A methionine, a greasy side chain in an otherwise largely acidic stretch of helix, marks this site on a response regulator from a two-component signalling system. The binder is a nanobody, numbered sequentially along its chain. All structures and binding effects described here are computed, not measured.

Target: MFEKKPVVGCVKKTVLVVDDEPDILTTVSEILEMNDYIVFTARNGNECLEKLEDLTPDLILLDVMMPGITTKEILDEMDQDEKLEKTKVIFLTAVGLTEAEKEHLLARKHVVDFIQKPFDVDDLIKRIKSAVG

Starting nanobody: QVQLVETGGGLVQAGGSLRLSCAASGNISRIRSMGWFRQAPGKQRELVAAILSNGITVYADSVKGRFTISRDNTKGSVYLQMNSLKPEDTAVYYCAAVVRLPDGSTLAYWGRGTQVTVSS

Computed backbone of the complex, before any changes:
Amino acid sequence: MFEKKPVVGCVKKTVLVVDDEPDILTTVSEILEMNDYIVFTARNGNECLEKLEDLTPDLILLDVMMPGITTKEILDEMDQDEKLEKTKVIFLTAVGLTEAEKEHLLARKHVVDFIQKPFDVDDLIKRIKSAVG
Amino acid sequence: QVQLVETGGGLVQAGGSLRLSCAASGNISRIRSMGWFRQAPGKQRELVAAILSNGITVYADSVKGRFTISRDNTKGSVYLQMNSLKPEDTAVYYCAAVVRLPDGSTLAYWGRGTQVTVSS
């Protein structure tokens, strides 16, 4: 029995996962679906921007090292889009960023955290809940 | 629709073992992934282990090396072998399954839970 009492304001948060590795997309999306998130995926930066034309997610999990459109380009497009004003970004990264690179990205309006791959699934869920609930 | 029933919970001494079972029934051919969650009194429900649609297994750090998830796709069953149990593993354990619905959307189904109590 997992239903207790009515929960006021229980609205499922929406997460867009952007990564070119199919196993990462499957793992993250299915874990988040089990944790009551609505999940969309994109395989590259172009797909990400296409989805953002119609989707206003609460959070984007964004791989730092994707081929094609850069993370900077994605953040620049988000900065110019009023409907994405409250959308948050957490970076997923396989490689260590320098402290200067981290500081530069964290200065961006939407960026709230970094998660290094490989990640602990419990830590991933906790950081996502901390960012968007 | 899918129904999930957990069995195998109980009282065990610290250091002991338990094996949880979850039997799925109904439209089990649509189950894409299954997993185990737990909830201790006053705490948020947390993921313990999952088997994903691509066969990858995922574990919470707190249980890695002690717990093993396995699945029998022919029976729609998932199991959790829990070894080296600690008092902090005390919780109600829930089975969950993510199902793809006919309209292409996904939905999580949950069992009623089974109590695991680890005494010191």
């Amino acid at each position: 029995m997992f239903e207790k009492k009515p929960v006021v304001g229980c609205v499922k948060k929406t997460v867009l996962v952007v990564d070119d590795e199919p196993d990462i997309l499957t793992t993250v999306s299915e874990i988040l679906e089990m944790n009551d998130y609505i999940v969309f995926t994109a395989r590259n930066g172009n797909e990400c921007l296409e989805k953002l034309e119609d989707l206003t997610p609460d959070l984007i999990l964004l791989d730092v090292m994707m081929p094609g459109i850069t993370t900077k380009e994605i953040l620049d497009e988000m900065d110019q889009d009023e409907k994405l004003e409250k959308t948050k970004v957490i970076f997923l990264t396989a490689v260590g960023l320098t402290e200067a690179e981290k500081e530069h990205l964290l200065a961006r309006k939407h960026v709230v955290d970094f998660i290094q791959k490989p990640f602990d699934v419990d830590d991933l869920i906790k950081r996502i809940k901390s960012a968007v609930g | 629709q899918v129904q999930l029933v957990e069995t195998g919970g109980g009282l065990v001494q610290a250091g002991g073992s338990l094996r949880l079972s979850c039997a799925a029934s109904g439209n089990i051919s649509r189950i894409r992934s299954m997993g185990w969650f737990r909830q201790a009194p006053g705490k948020q429900r947390e993921l313990v282990a999952a088997i994903l649609s691509n066969g990858i297994t995922v574990y919470a750090d707190s249980v890695k090396g002690r717990f093993t998830i396995s699945r029998d796709n022919t029976k729609g069953s998932v199991y959790l072998q829990m070894n080296s149990l600690k008092p902090e593993d005390t919780a109600v354990y829930y089975c969950a399954a993510v199902v793809r619905l006919p309209d292409g959307s996904t939905l999580a189904y949950w069992g009623r839970g089974t109590q695991v109590t680890v005494s010191s």

The methionine is the target's Met34, initially met by binder Phe37, Ala50 and Val98. Target Asp23, Thr26, Thr27, Glu30 and Ile31 face CDR2, while a second patch, Asp120 to Asp122, lies near the framework. Each variant is compared with the parent sequence, the best design up to that point.

## Variant 1: p.Ser53His

Binder Ser53, in CDR2, hydrogen-bonds to target Glu30 through both backbone and side chain. Histidine is predicted to be tolerated. It keeps both bonds and also rests against Glu30, while contact with target Thr26 passes from Asn54 to Leu52. With no net gain, serine stays.

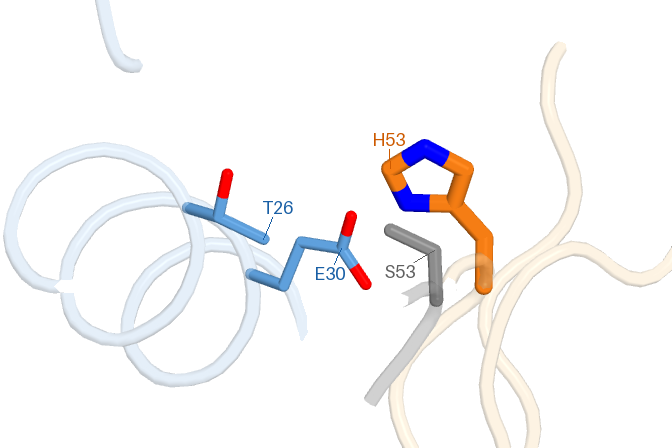
The p.Ser53His replacement near Thr26 and Glu30, with the old side chain gray, the new one orange and target residues blue. Each close-up shows one of several predicted models, with close polar atoms joined by dashes; the text follows the consensus of the predictions, so the two can differ.

## Variant 2: p.Asn54Ser

Asn54 of CDR2 lies against target Thr26. With serine, predicted affinity decreases sharply, and no reliable binding pose emerges. The shorter side chain may fail to reach the polar groups on this part of the helix.

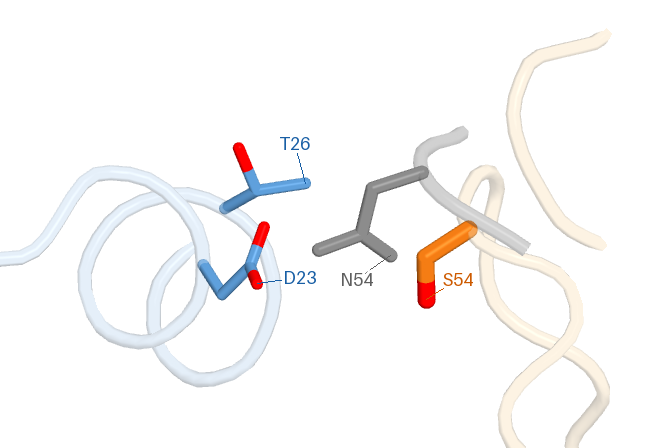
Position 54 in p.Asn54Ser, with target Asp23 and Thr26.

## Variant 3: p.Ile56Val

In CDR2, Ile56 touches target Asp23. Predicted affinity is essentially unchanged by valine. One carbon shorter, it makes no lasting contact, which suggests that this touch contributes little. Isoleucine remains.

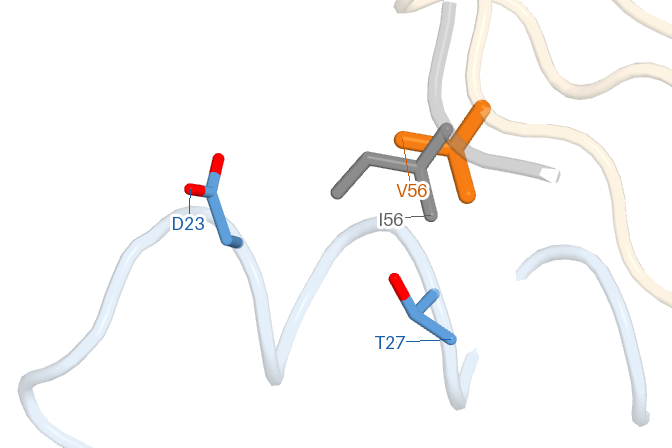
The p.Ile56Val replacement beside target Asp23 and Thr27.

## Variant 4: p.Tyr59Ile

Tyr59, at the end of CDR2, only grazes target Asp120. The predicted effect of isoleucine is neutral. It has no persistent partner on the target, so the ring appears dispensable, but the parent sequence stands.

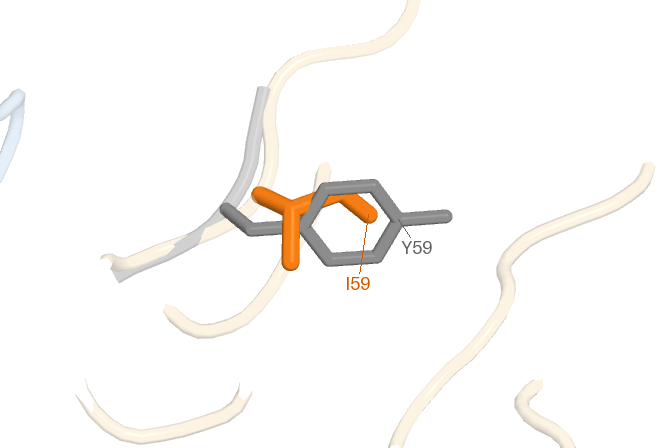
The p.Tyr59Ile replacement, with no target residue close enough to draw.

## Variant 5: p.Tyr59Asp

Here an acid replaces the same tyrosine at the fringe of target Asp120. It is predicted to be tolerated, without advantage. Asp59 brushes Asp120 and Val121, and binder Val58 loses its contact with Val121. The side chain probably stays too far from the target's acids for repulsion to matter.

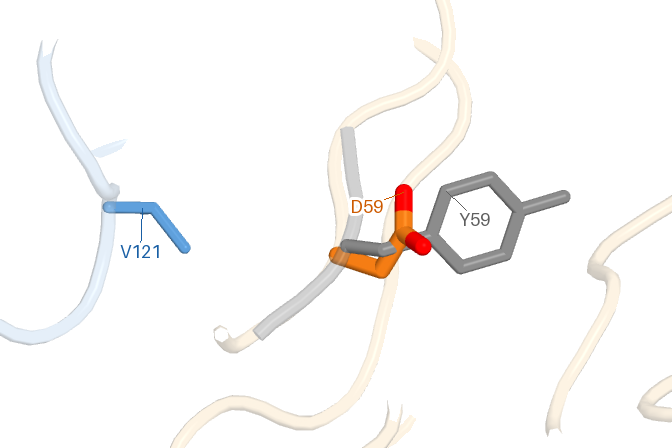
Position 59 in p.Tyr59Asp, with target Val121.

## Variant 6: p.Ser33Arg/p.Asn54Gly

Ser33 of CDR1 lightly touches target Glu30 and Met34, and Asn54 meets Thr26. This variant is expected to be a much weaker binder, with no dependable pose. Arginine may be too bulky despite its complementary charge, and glycine removes a side chain that serine already failed to replace. Their effects cannot be separated.

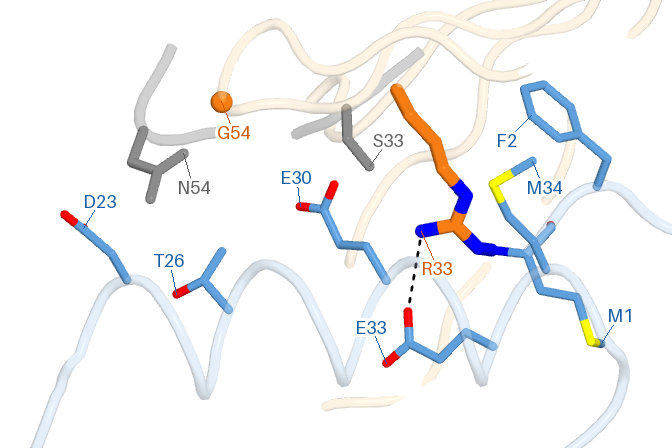
The p.Ser33Arg/p.Asn54Gly pair amid target residues including Asp23, Thr26, Glu30, Glu33 and Met34.

## Variant 7: p.Tyr59Ser

Serine takes the place of Tyr59 and its marginal contact with target Asp120. Predicted affinity holds level. Ser59 skims Asp120 and Val121, again suggesting that this side chain matters little, and tyrosine is kept.

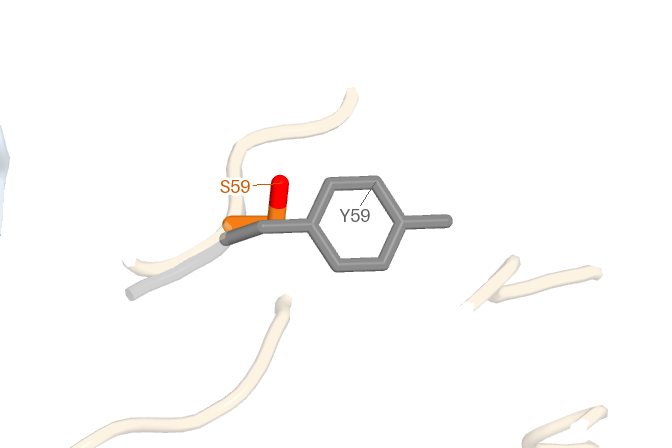
The p.Tyr59Ser replacement, with no target residue within drawing range.

## Variant 8: p.Leu52Ala

Leu52 of CDR2 presses against target Thr27 and Glu30. With alanine, predicted affinity increases, and this becomes the parent sequence.

Ala52 keeps only the Glu30 contact. Binder Ser33 now also rests on Glu30, and framework Lys64 forms a salt bridge with Asp120, although Arg32 loses its bridge to Glu30 and Ala50 leaves target Met34. Removing bulk plausibly lets the nanobody settle differently against the helix.

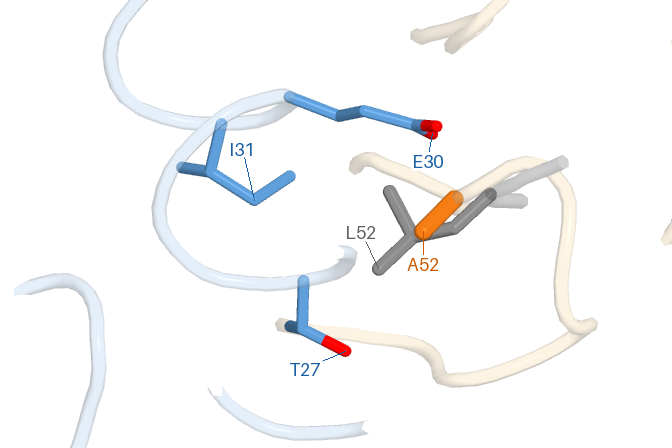
The p.Leu52Ala replacement facing target Thr27, Glu30 and Ile31.

## Variant 9: p.Gly35Thr

Gly35 of CDR1 makes only glancing contact with target Met34. Threonine is predicted to be severely damaging, and the complex cannot be modelled with confidence. A branched side chain probably takes space that the methionine needs.

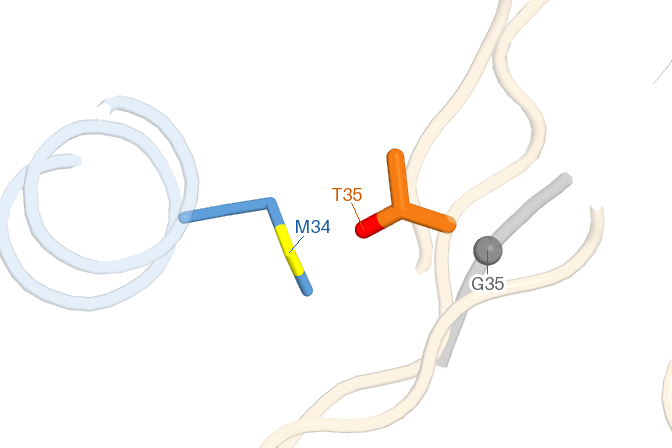
Position 35 in p.Gly35Thr, with target Met34.

## Variant 10: p.Ala96Ile

Ala96, at the base of CDR3, scarcely reaches target Met34. The predicted effect of isoleucine is positive, and it is carried forward.

Ile96 packs against the methionine, probably filling a gap in its hydrophobic surroundings. Ala50 regains Met34, Ala52 meets Thr27 and Ala60 meets Asp122, while Val98 loses a contact with target Glu33.

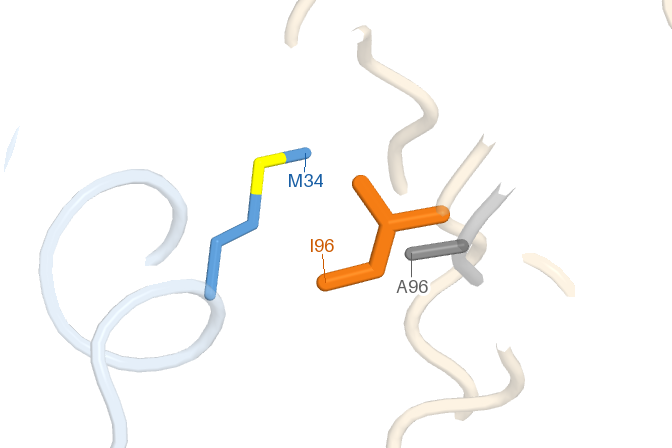
The p.Ala96Ile replacement next to target Met34.

## Variant 11: p.Asn54Lys/p.Ile96Leu

In the current parent sequence, Asn54 hydrogen-bonds to target Asp23 and Thr27 and touches Thr26, while Ile96 lies on Met34. Predicted affinity decreases steeply, and no credible pose is found. Lysine is unlikely to reproduce the amide's hydrogen bonds, and leucine branches differently from isoleucine. Either could be responsible.

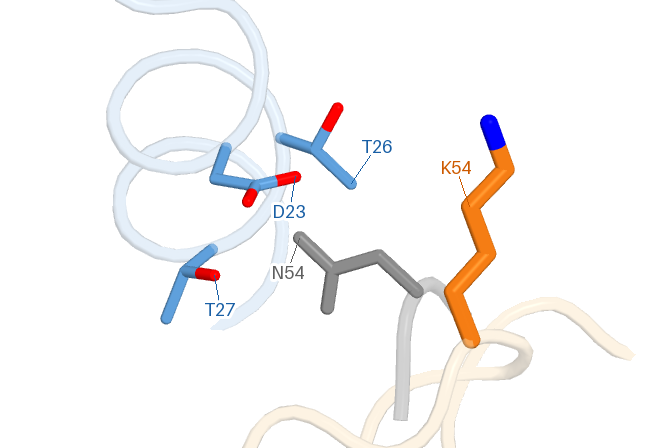
The p.Asn54Lys replacement laid onto the parent sequence's pose, with target Asp23, Thr26 and Thr27.

## Variant 12: p.Ser33Ala/p.Val98Leu

Ser33 contacts target Glu30, and Val98 of CDR3 contacts Met34. The combination is predicted to be advantageous and becomes the parent sequence.

Ala33 still sits on Glu30, and Leu98 spans Glu30, Glu33 and Met34, though binder Arg100 loses a salt bridge with Glu33. Leucine's longer reach may cover the glutamates' nonpolar stems, but neither replacement is tested alone.

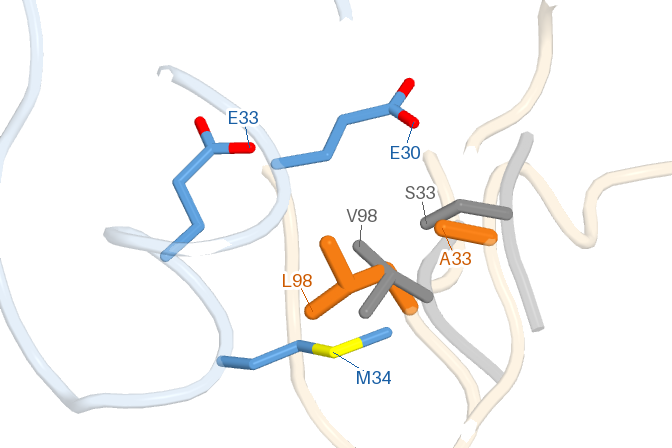
The p.Ser33Ala/p.Val98Leu pair with target Glu30, Glu33 and Met34.

## Variant 13: p.Met34Ile/p.Ala52Arg

The binder's own Met34, in CDR1, just brushes the target's Met34, and Ala52 rests on Thr27. The predicted effect is strongly negative, leaving the pose uncertain. Arginine may crowd a position where alanine outperforms leucine, although isoleucine could also disturb the nanobody's core.

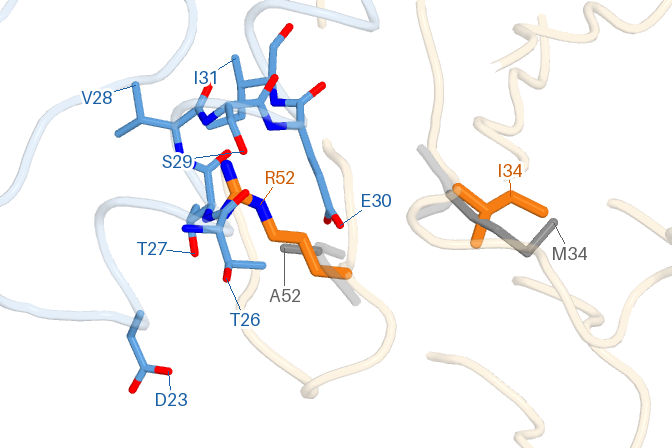
The p.Met34Ile/p.Ala52Arg pair laid onto the parent sequence's pose, with target Asp23 and Thr26 through Ile31.

## Variant 14: p.Leu98Phe

Leu98 lies across target Glu30, Glu33 and Met34. Phenylalanine is expected to give a far weaker binder, and no convincing pose results. Its rigid ring is presumably too large for a space that accepts valine or leucine.

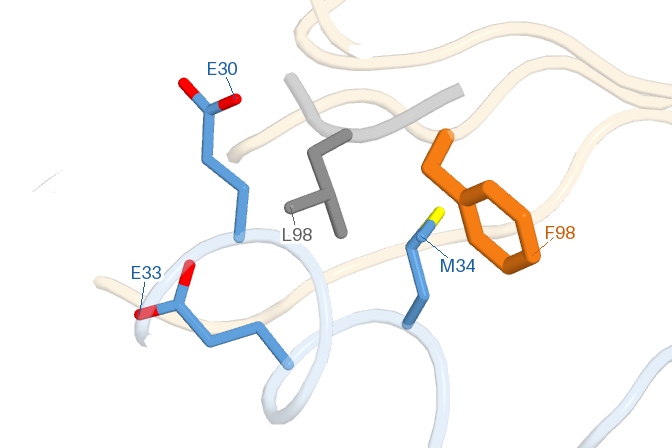
Position 98 in p.Leu98Phe, with target Glu30, Glu33 and Met34.

## Variant 15: p.Ala33Asn

Ala33 sits against target Glu30. With asparagine, predicted affinity decreases greatly and the binding pose becomes unreliable. Size is the likely problem: serine and alanine fit here, whereas both variants with larger residues fare badly.

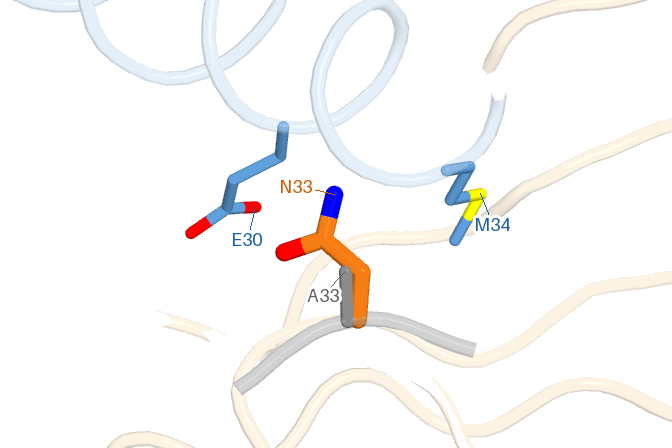
The p.Ala33Asn replacement laid onto the parent sequence's pose, with target Glu30 and Met34.

## Variant 16: p.Tyr59Phe

Tyr59 now forms a main-chain hydrogen bond with the backbone of target Val121. Removing its hydroxyl is predicted to be tolerated. Phe59 keeps the bond, which does not involve the side chain, and tyrosine is retained.

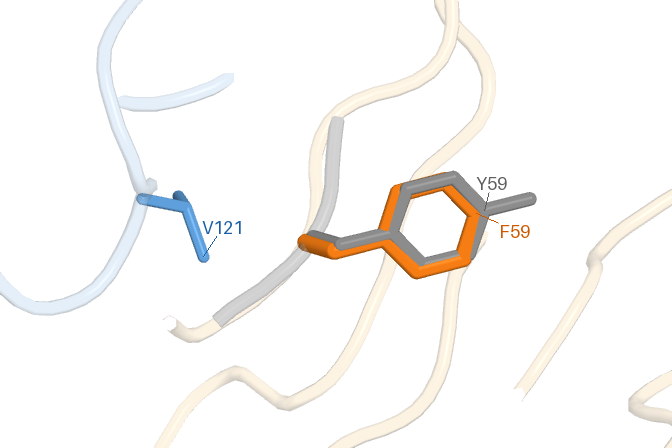
Position 59 in p.Tyr59Phe, with target Val121.

## What the target asks of a binder

The best design is variant 12, p.Ser33Ala/p.Leu52Ala/p.Ala96Ile/p.Val98Leu relative to the start. It is expected to be a much stronger binder, and its interface is modelled with confidence.

Final nanobody: QVQLVETGGGLVQAGGSLRLSCAASGNISRIRAMGWFRQAPGKQRELVAAIASNGITVYADSVKGRFTISRDNTKGSVYLQMNSLKPEDTAVYYCIALVRLPDGSTLAYWGRGTQVTVSS

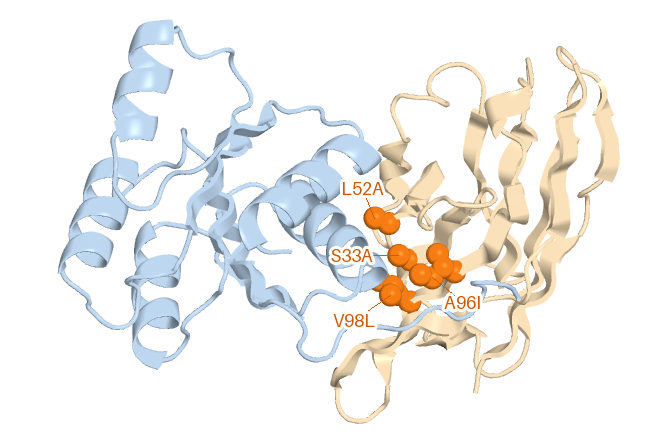
The final complex, with the target pale blue, the binder pale orange and side chains that differ from the start as orange spheres.

The predictions favor a snug hydrophobic enclosure for target Met34, built from binder Phe37, Leu47, Ala50, Ile96 and Leu98, with Gly35 leaving room. Along the helix, they favor small residues at binder positions 33 and 52, and Asn54 for hydrogen bonds to target Asp23 and Thr27. Target Glu30 is held by hydrogen bonds from Ser53, where histidine also serves, and a salt bridge from Arg32.

At the second patch, binder Val58 covers target Ile31 and Val121, the backbone of residue 59 bonds to Val121, and Lys64 pairs with Asp120. The side chain at 59 accepts varied chemistry, and 56 accepts valine.

The predictions disfavor replacing Asn54 or adding bulk at 33, 35 or 52, as well as an aromatic ring at 98. Although the site is acidic, every variant introducing arginine or lysine is predicted to be damaging. Each carries a second replacement, so the inference is tentative, but close fit appears to matter more than added positive charge.